The target is a YdgH/BhsA/McbA-like domain-containing protein from Thorsellia anophelis, or possibly one domain of it. Its site combines beta strands with one side of a helix, and the binder is an antibody Fv.

Target sequence: MNFFKIGLVMALTFMFSSVWAAELVEVQNGQRIGSIVESSHNGIEEGLARIAIQADEMGGKSYRITGINDNENGSFNIFAEVYR

Starting design: VH: QVQLVQSGAEVKKPGSSVKVSCKASGGNFSNGPLGWVRQAPGQGLEWVGSVQPFDGSTNYARKFQGRVTITADKSSNIAYMELTSLRFEDTAVYYCAREPYQKSGGSTIYYPNSLAVWGQGTTVTVSS VL: QSALTQPPSASGSPGQSVTISCTGTYNNIGNDNYVSWYQQHAGKVPKLMIFEDNKRPSGVPDRFSGSKSGNTASLTVSGLQAEDEADYYCSSNDYSTNELVFGGGTKLTVL

Structure prediction before any mutation:
Amino acid sequence: MNFFKIGLVMALTFMFSSVWAAELVEVQNGQRIGSIVESSHNGIEEGLARIAIQADEMGGKSYRITGINDNENGSFNIFAEVYR
Amino acid sequence: QVQLVQSGAEVKKPGSSVKVSCKASGGNFSNGPLGWVRQAPGQGLEWVGSVQPFDGSTNYARKFQGRVTITADKSSNIAYMELTSLRFEDTAVYYCAREPYQKSGGSTIYYPNSLAVWGQGTTVTVSS
Amino acid sequence: QSALTQPPSASGSPGQSVTISCTGTYNNIGNDNYVSWYQQHAGKVPKLMIFEDNKRPSGVPDRFSGSKSGNTASLTVSGLQAEDEADYYCSSNDYSTNELVFGGGTKLTVL
Repeated sequence: MNFFKIGLVMALTFMFSSVWAAELVEVQNGQRIGSIVESSHNGIEEGLARIAIQADEMGGKSYRITGINDNENGSFNIFAEVYR
Repeated sequence: QVQLVQSGAEVKKPGSSVKVSCKASGGNFSNGPLGWVRQAPGQGLEWVGSVQPFDGSTNYARKFQGRVTITADKSSNIAYMELTSLRFEDTAVYYCAREPYQKSGGSTIYYPNSLAVWGQGTTVTVSS
Repeated sequence: QSALTQPPSASGSPGQSVTISCTGTYNNIGNDNYVSWYQQHAGKVPKLMIFEDNKRPSGVPDRFSGSKSGNTASLTVSGLQAEDEADYYCSSNDYSTNELVFGGGTKLTVL
């Protein structure tokens, strides 16, 4: 299942934002400082939440979900790029 | 432990093509870009291009645009670099390589614009 | 000609420190793009020594250090040992071409 909808990206940004939290964006808006691959076994939402936390820990100002790969066994690999 | 194992040496004639393979082991093929770097005899390192295995997107150095094709086959964990219209100056060792990474809990972090894991290299000789 | 300029050679005696420079332009190092450094022994594959200007991969000794200021990055090898004799390359992303670019290399000789 590929997961790149404008509406959902905006909703997740609000759900996971903090005063200093990295912003979820749809396009690269800065220098890439790294990327994250998250293996999620308890649904996509848990994996997306962990990506937001990891992007903050990397010092990112923003991050973009670049892909979601369904492993067809109840787990997902979620791909993100982190920007400053 | 990720390892990159490349195909064997090639001797080619000018005007022909070569296709070098790079097989990733250790189970993270789809997770980050795979780059190609060459080194002519006695010369420095030269970036050729890269591919993102999960969606097939590529970035080629302008010097090779139009002559290089880089692909990835997720089902086999093999990346390929094909260089066409070979010339004598294409004689080089061709390396595949991947970004450094760090595991952090359930996450794997890849750091851009650097190459930590290198294949053993594939010598391509263009000779009449 | 390389997009990043390195001295063609450098040398030092065992136990000394040697610094290798890597000078780029605003389009790469000067645009705050990360710099990496590679060591290559004769006939061997390159090995990443420094990434993100000053970070060491696991297994790289702390006598290798990196720094960056303006358009210039530096690799410092302290406590020089015979095994440090190798070619050293810097690299950075070039914003104008969106390519990874390398310096021409520096041959480090341990006297």

Every structure and binding effect here is a computer prediction, not a measurement. Numbering is sequential along each chain. Binder residues are marked HC (heavy chain) or LC (light chain), and unmarked residues are the target's.

Initially, CDR-H3 lies along the strand from Arg32 to Glu38 and reaches the helix at Gln54 and Met58, while CDR-L1 meets Gln31, Ile33 and Arg84. Each variant is compared with the baseline, the best design so far.

## HC 108 and 110

Is HC T108D with HC Y110V expected to enhance or reduce affinity? It is expected to reduce it. In the baseline, HC Thr108 and HC Tyr110 form backbone hydrogen bonds with Val37 and Ser35, and the tyrosine rests against Val37. The variant has no reliable placement. Losing the ring or adding charge could disturb this pairing, and both changes are dropped.

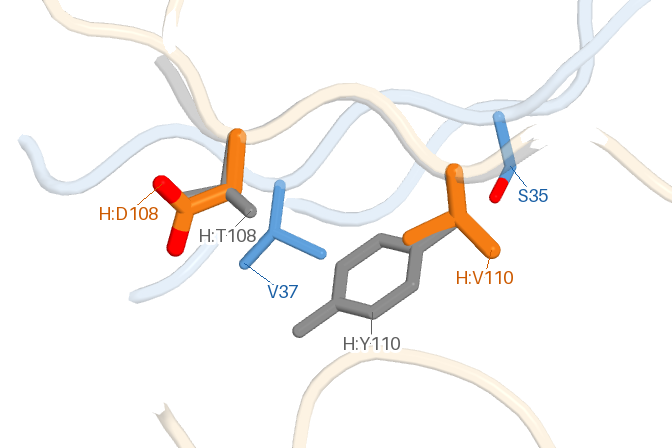
HC T108D and Y110V near Ser35 and Val37, with old side chains gray, new ones orange and target residues blue. Each close-up shows one of several predicted models, with close polar atoms joined by dashes; the discussion ignores those that don't recur across predictions.

## HC 109 and 110

What's the likely effect of HC I109T with HC Y110N? A predicted loss in binding. HC Ile109 normally nestles against Gln54 and Met58. Both replacements are smaller and more polar, which may remove useful nonpolar surface, though no trustworthy complex emerges to show it. The baseline stands.

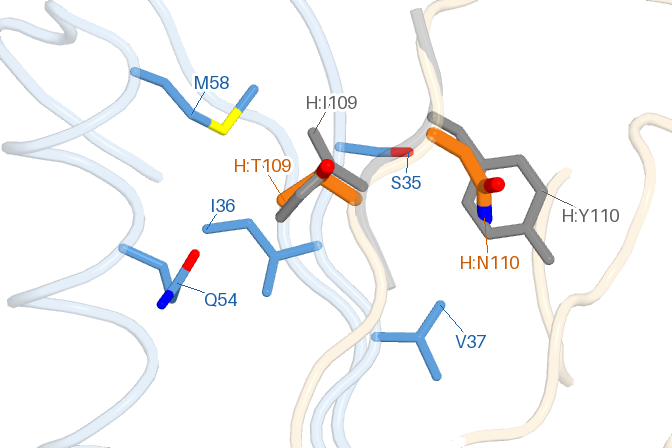
HC I109T and Y110N with Ser35, Val37, Gln54 and Met58.

## HC 112

Is HC P112E predicted to bind better, worse or the same? Worse. The compact proline sits against Arg32, Ile33 and Gly34, whereas the glutamate variant cannot be placed with confidence. A long, charged side chain may not fit here, even with an arginine nearby. Proline stays.

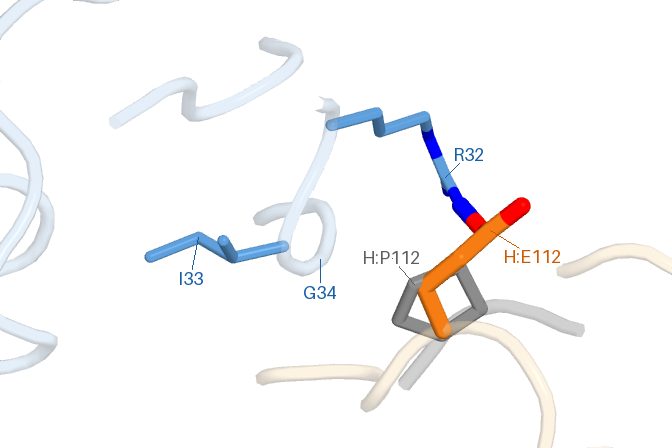
HC P112E beside Arg32, Ile33 and Gly34.

## HC 110 and LC 32

True or false: HC Y110Q with LC D32Y barely alters predicted binding? False; it deteriorates. The changes remove the ring against Val37 and the charge that lets LC Asp32 form a salt bridge with Arg84. Either could matter, and the modelled position is too uncertain to say more. Neither is kept.

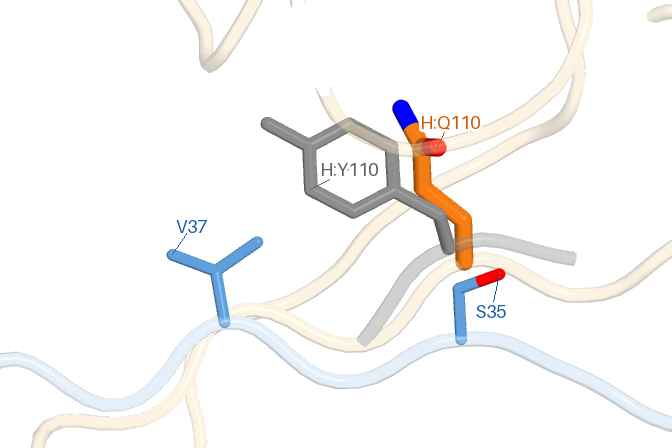
HC Y110Q beside Ser35 and Val37.

## HC 30

Should HC S30K raise or lower predicted affinity? Neither. This CDR-H1 serine only grazes Phe79, and lysine merely brushes Asn69 as well. The position seems too peripheral to matter, so serine remains.

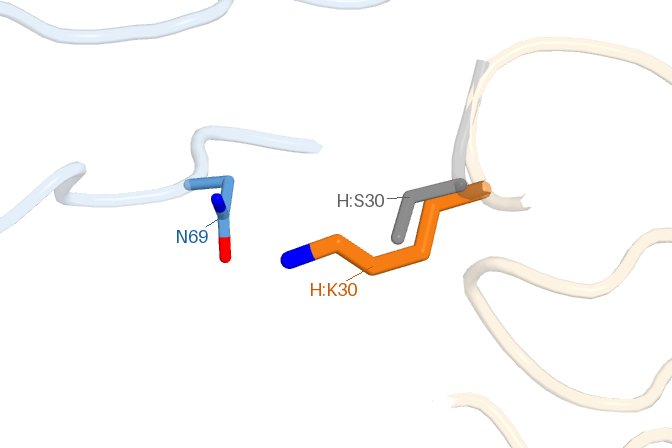
HC S30K near Asn69.

## HC 106

What is HC G106S likely to do? It is predicted to improve binding. Glycine makes only glancing contact with Val37, Glu38 and Ser39. Serine hydrogen-bonds to Glu38 and pairs its backbone with Ser39, plausibly extending the loop's hold along the strand. In CDR-H2, HC Phe54 also gains contact with Asn69. This becomes the baseline.

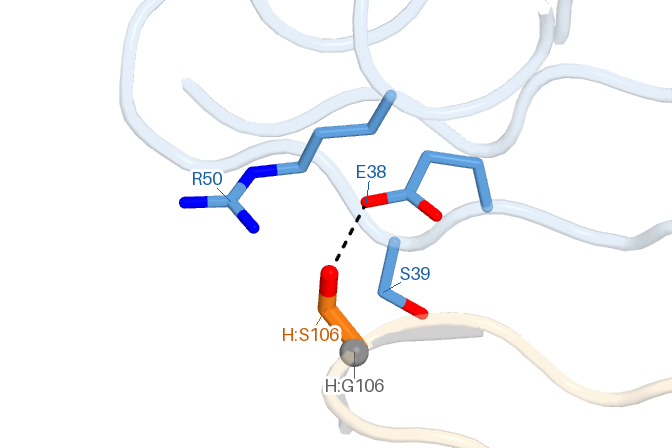
HC G106S with Glu38, Ser39 and Arg50.

## HC 106 again

Does HC S106I come out better, worse or the same in predicted binding? Far worse. A loop that bonded to Glu38 and Ser39 gives way to a complex with no dependable arrangement. Isoleucine's branched, oily bulk may be too much for this polar spot. Serine is retained.

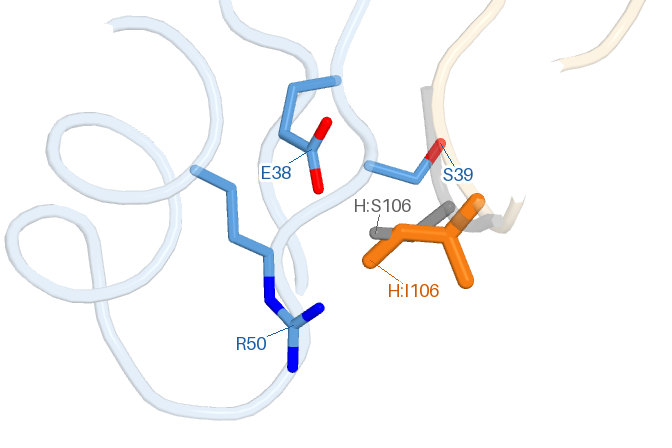
HC S106I with Glu38, Ser39 and Arg50.

## HC 104 and LC 93

True or false: HC S104N with LC N93S has little effect on predicted binding? False; it improves. HC Ser104 bonds to Gln54 alone, while asparagine's longer amide also reaches Glu57. In CDR-L3, neither residue at LC 93 holds a consistent contact at this stage. The extra bond may help, but the changes are not tested separately. Both enter the baseline.

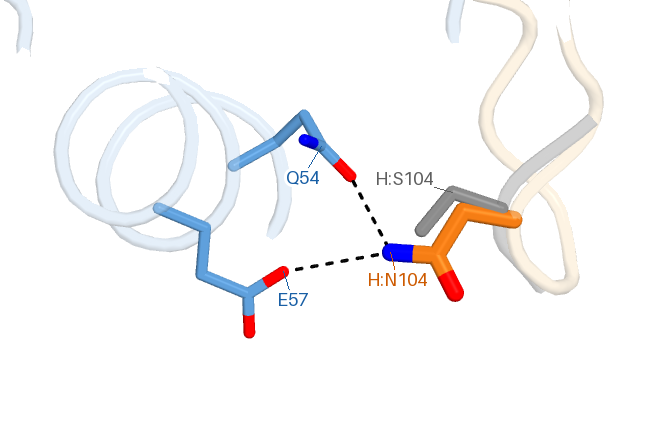
HC S104N facing Gln54 and Glu57.

## HC 104 and LC 33

Would HC N104K with LC N33L be expected to strengthen or weaken binding? Neither. Lysine gives up the bonds to Gln54 and Glu57, while leucine turns a faint contact with Gln31 into close packing. HC Ile109 gains contact with Ile36 and LC Tyr95 with Gln31, but CDR-L1 loses polar links to Gln31 and Arg84. Gains and losses may cancel, and the baseline holds.

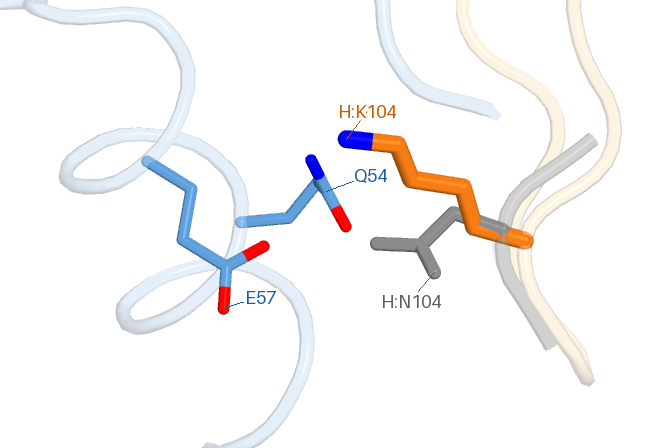
HC N104K facing Gln54 and Glu57.

## HC 108 and 112

What's the likely result of HC T108S with HC P112N? A large loss in predicted binding. Serine preserves the backbone bond to Val37, and asparagine adds bonds to Arg32 and the Ile33 backbone. Yet the binder shifts, LC Asp32 loses its bond to Gln31, and LC Tyr34 leaves Ile33. The new bonds may come at the cost of overall fit. Both changes are discarded.

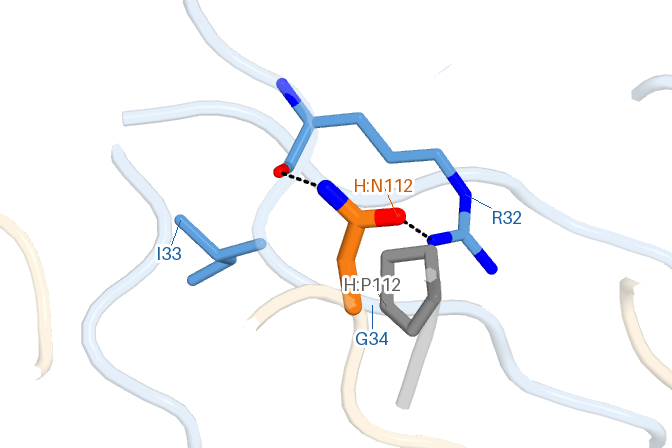
HC P112N beside Arg32, Ile33 and Gly34.

## HC 109

Is HC I109H better, worse or the same for modelled binding? Worse. Histidine keeps isoleucine's contacts with Gln54 and Met58, reaches Ile36 and adds a hydrogen bond to Gln54. These contacts don't explain the decline, though a polar ring may suit Met58 and Ile36 poorly. Isoleucine stays.

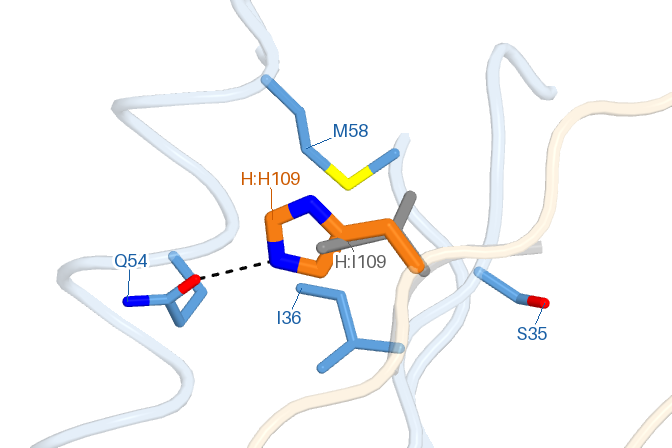
HC I109H among Ser35, Ile36, Gln54 and Met58.

## HC 112 again

True or false: HC P112G leaves predicted binding almost unchanged? False; it improves greatly. Proline lies against Ile33 and Gly34 but has no backbone NH to donate. Glycine has one, and forms a backbone bond with Ile33. HC Asn113 now bonds to the Arg32 backbone, and HC Tyr110 settles against Ser35.

The gain comes although HC Asn104 loses Glu57 and LC Asp32 loses its Gln31 bond and Arg84 salt bridge. Given the glutamate and asparagine variants, this position seems to favor a free NH without a side chain to accommodate. This is the new baseline.

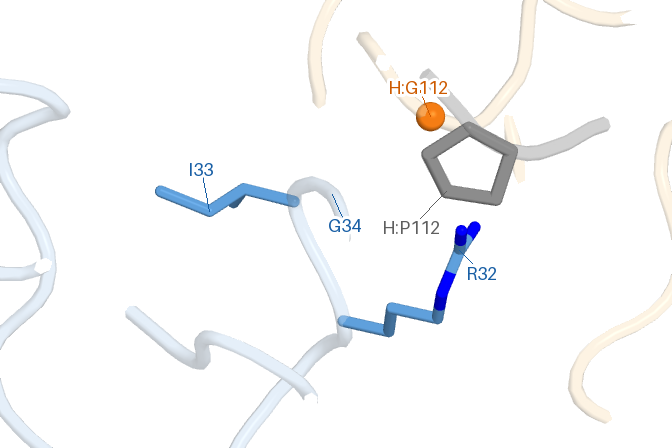
HC P112G beside Arg32, Ile33 and Gly34.

## Back to HC 106

Is HC S106A expected to enhance or reduce affinity? It is expected to do neither. Alanine loses the Glu38 hydrogen bond but keeps the backbone bond with Ser39, suggesting that serine's hydroxyl is dispensable. The baseline keeps serine.

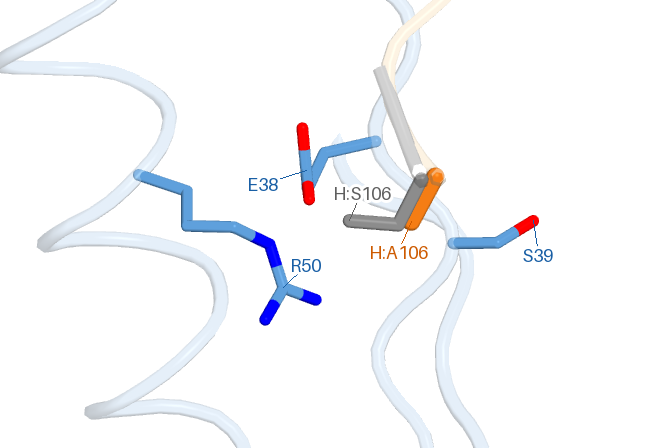
HC S106A with Glu38, Ser39 and Arg50.

## LC 34

How is LC Y34F expected to affect binding? Likely no real change. The ring still lies against Ile33 and Arg84, though the hydrogen bond to Arg84 disappears and HC Ser107 gains contact with Gln54. The hydroxyl appears to add little, but tyrosine remains.

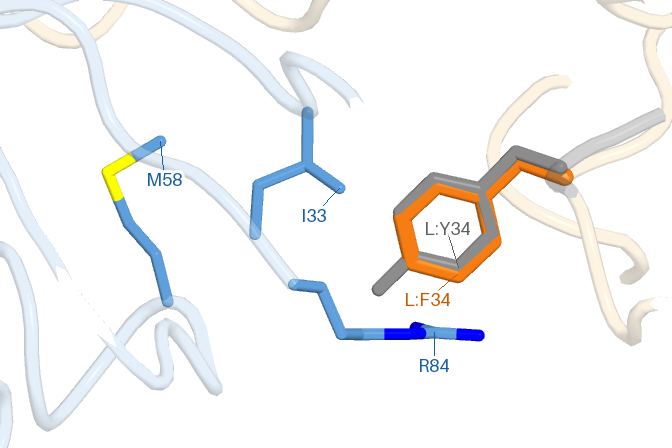
LC Y34F with Ile33, Met58 and Arg84.

## HC 106 and 114

Is HC S106G with HC S114D predicted to bind better, worse or the same? Far worse. Glycine keeps the Ser39 backbone bond but loses Glu38, and HC Tyr110 loses its packing against Ser35. Neither residue at HC 114 contacts the target consistently. Since alanine manages without the Glu38 bond, glycine's flexibility or the added charge may be unsettling the loop. Neither change is kept.

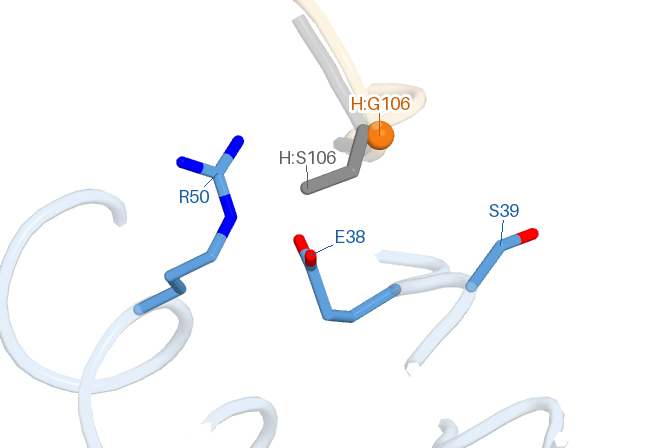
HC S106G with Glu38, Ser39 and Arg50.

## HC 106 and LC 93

True or false: HC S106G with LC S93D makes little difference to predicted binding? False; it weakens. Again the Ser39 bond survives while the Glu38 bond and HC Tyr110's packing against Ser35 go. LC Ser93 hydrogen-bonds to Gln31 in this baseline, whereas aspartate only skims Gln31 and Arg32. Either change could contribute, and both are dropped.

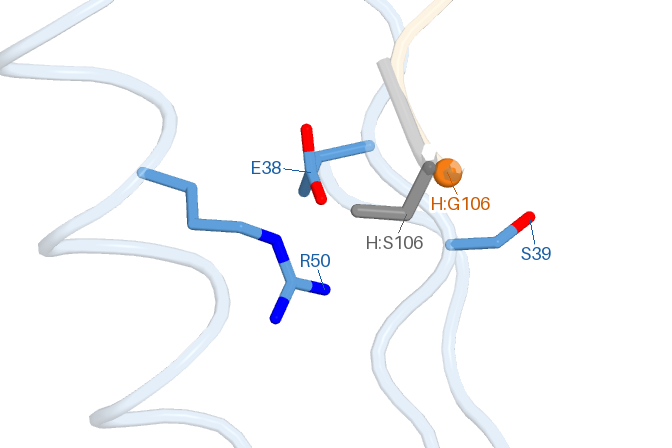
HC S106G near Glu38, Ser39 and Arg50.

## HC 54

Should HC F54V increase or decrease predicted affinity? Neither. Phenylalanine covers Gly67 and Phe79, while the shorter valine makes no lasting contact. This patch apparently contributes little, and the baseline is unchanged.

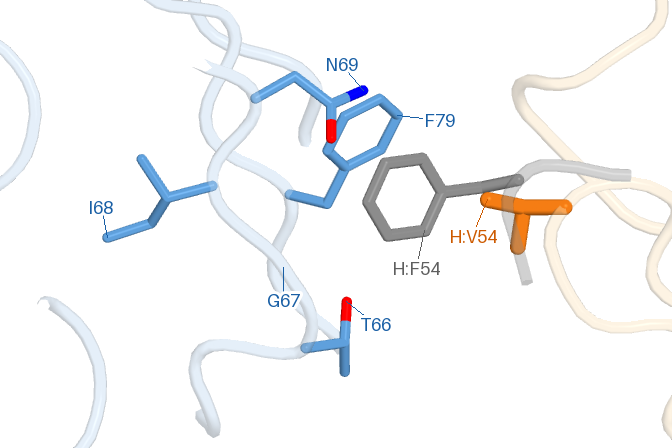
HC F54V near Gly67, Asn69 and Phe79.

## What the target favors

The best design carries HC S104N, HC G106S, HC P112G and LC N93S. It is predicted to bind far better than the start, with a confidently modelled interface.

Final design: VH: QVQLVQSGAEVKKPGSSVKVSCKASGGNFSNGPLGWVRQAPGQGLEWVGSVQPFDGSTNYARKFQGRVTITADKSSNIAYMELTSLRFEDTAVYYCAREPYQKNGSSTIYYGNSLAVWGQGTTVTVSS VL: QSALTQPPSASGSPGQSVTISCTGTYNNIGNDNYVSWYQQHAGKVPKLMIFEDNKRPSGVPDRFSGSKSGNTASLTVSGLQAEDEADYYCSSSDYSTNELVFGGGTKLTVL

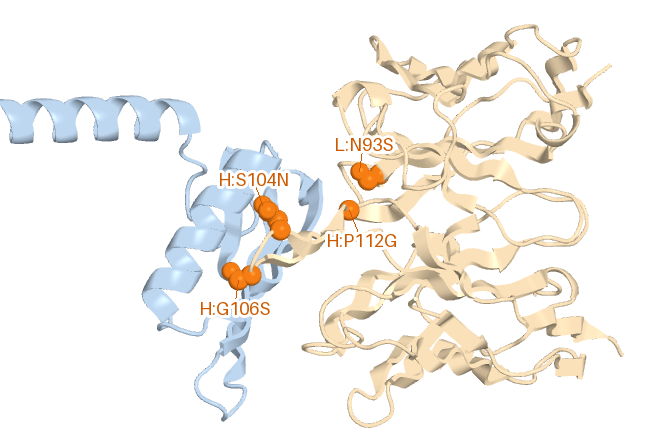
The final complex, with the target pale blue, the binder pale orange and changed side chains as orange spheres.

The predictions favor a CDR-H3 that pairs with the target's strand, joining the backbones of HC 106, 108, 110 and 112 to Ser39, Val37, Ser35 and Ile33. They prefer glycine at HC 112 and a small serine or alanine at HC 106. They also support keeping nonpolar isoleucine at HC 109 against the helix, and threonine and tyrosine at HC 108 and 110, although those last two are only changed alongside other positions.

Around this core, the favored design has asparagine at HC 104 bonding to Gln54, serine at LC 93 bonding to Gln31, and an aromatic ring at LC 34 against Ile33 and Arg84. HC Glu99 keeps its salt bridge with Arg32, though its value is untested. HC 30 and 54 appear more forgiving.

The predictions discourage bulk or a return to glycine at HC 106, glutamate or asparagine at HC 112, and histidine at HC 109. Every variant that introduces an acidic residue also fares worse, though most carry a second change. Extra hydrogen bonds seem worthwhile only when the loop still fits along the strand.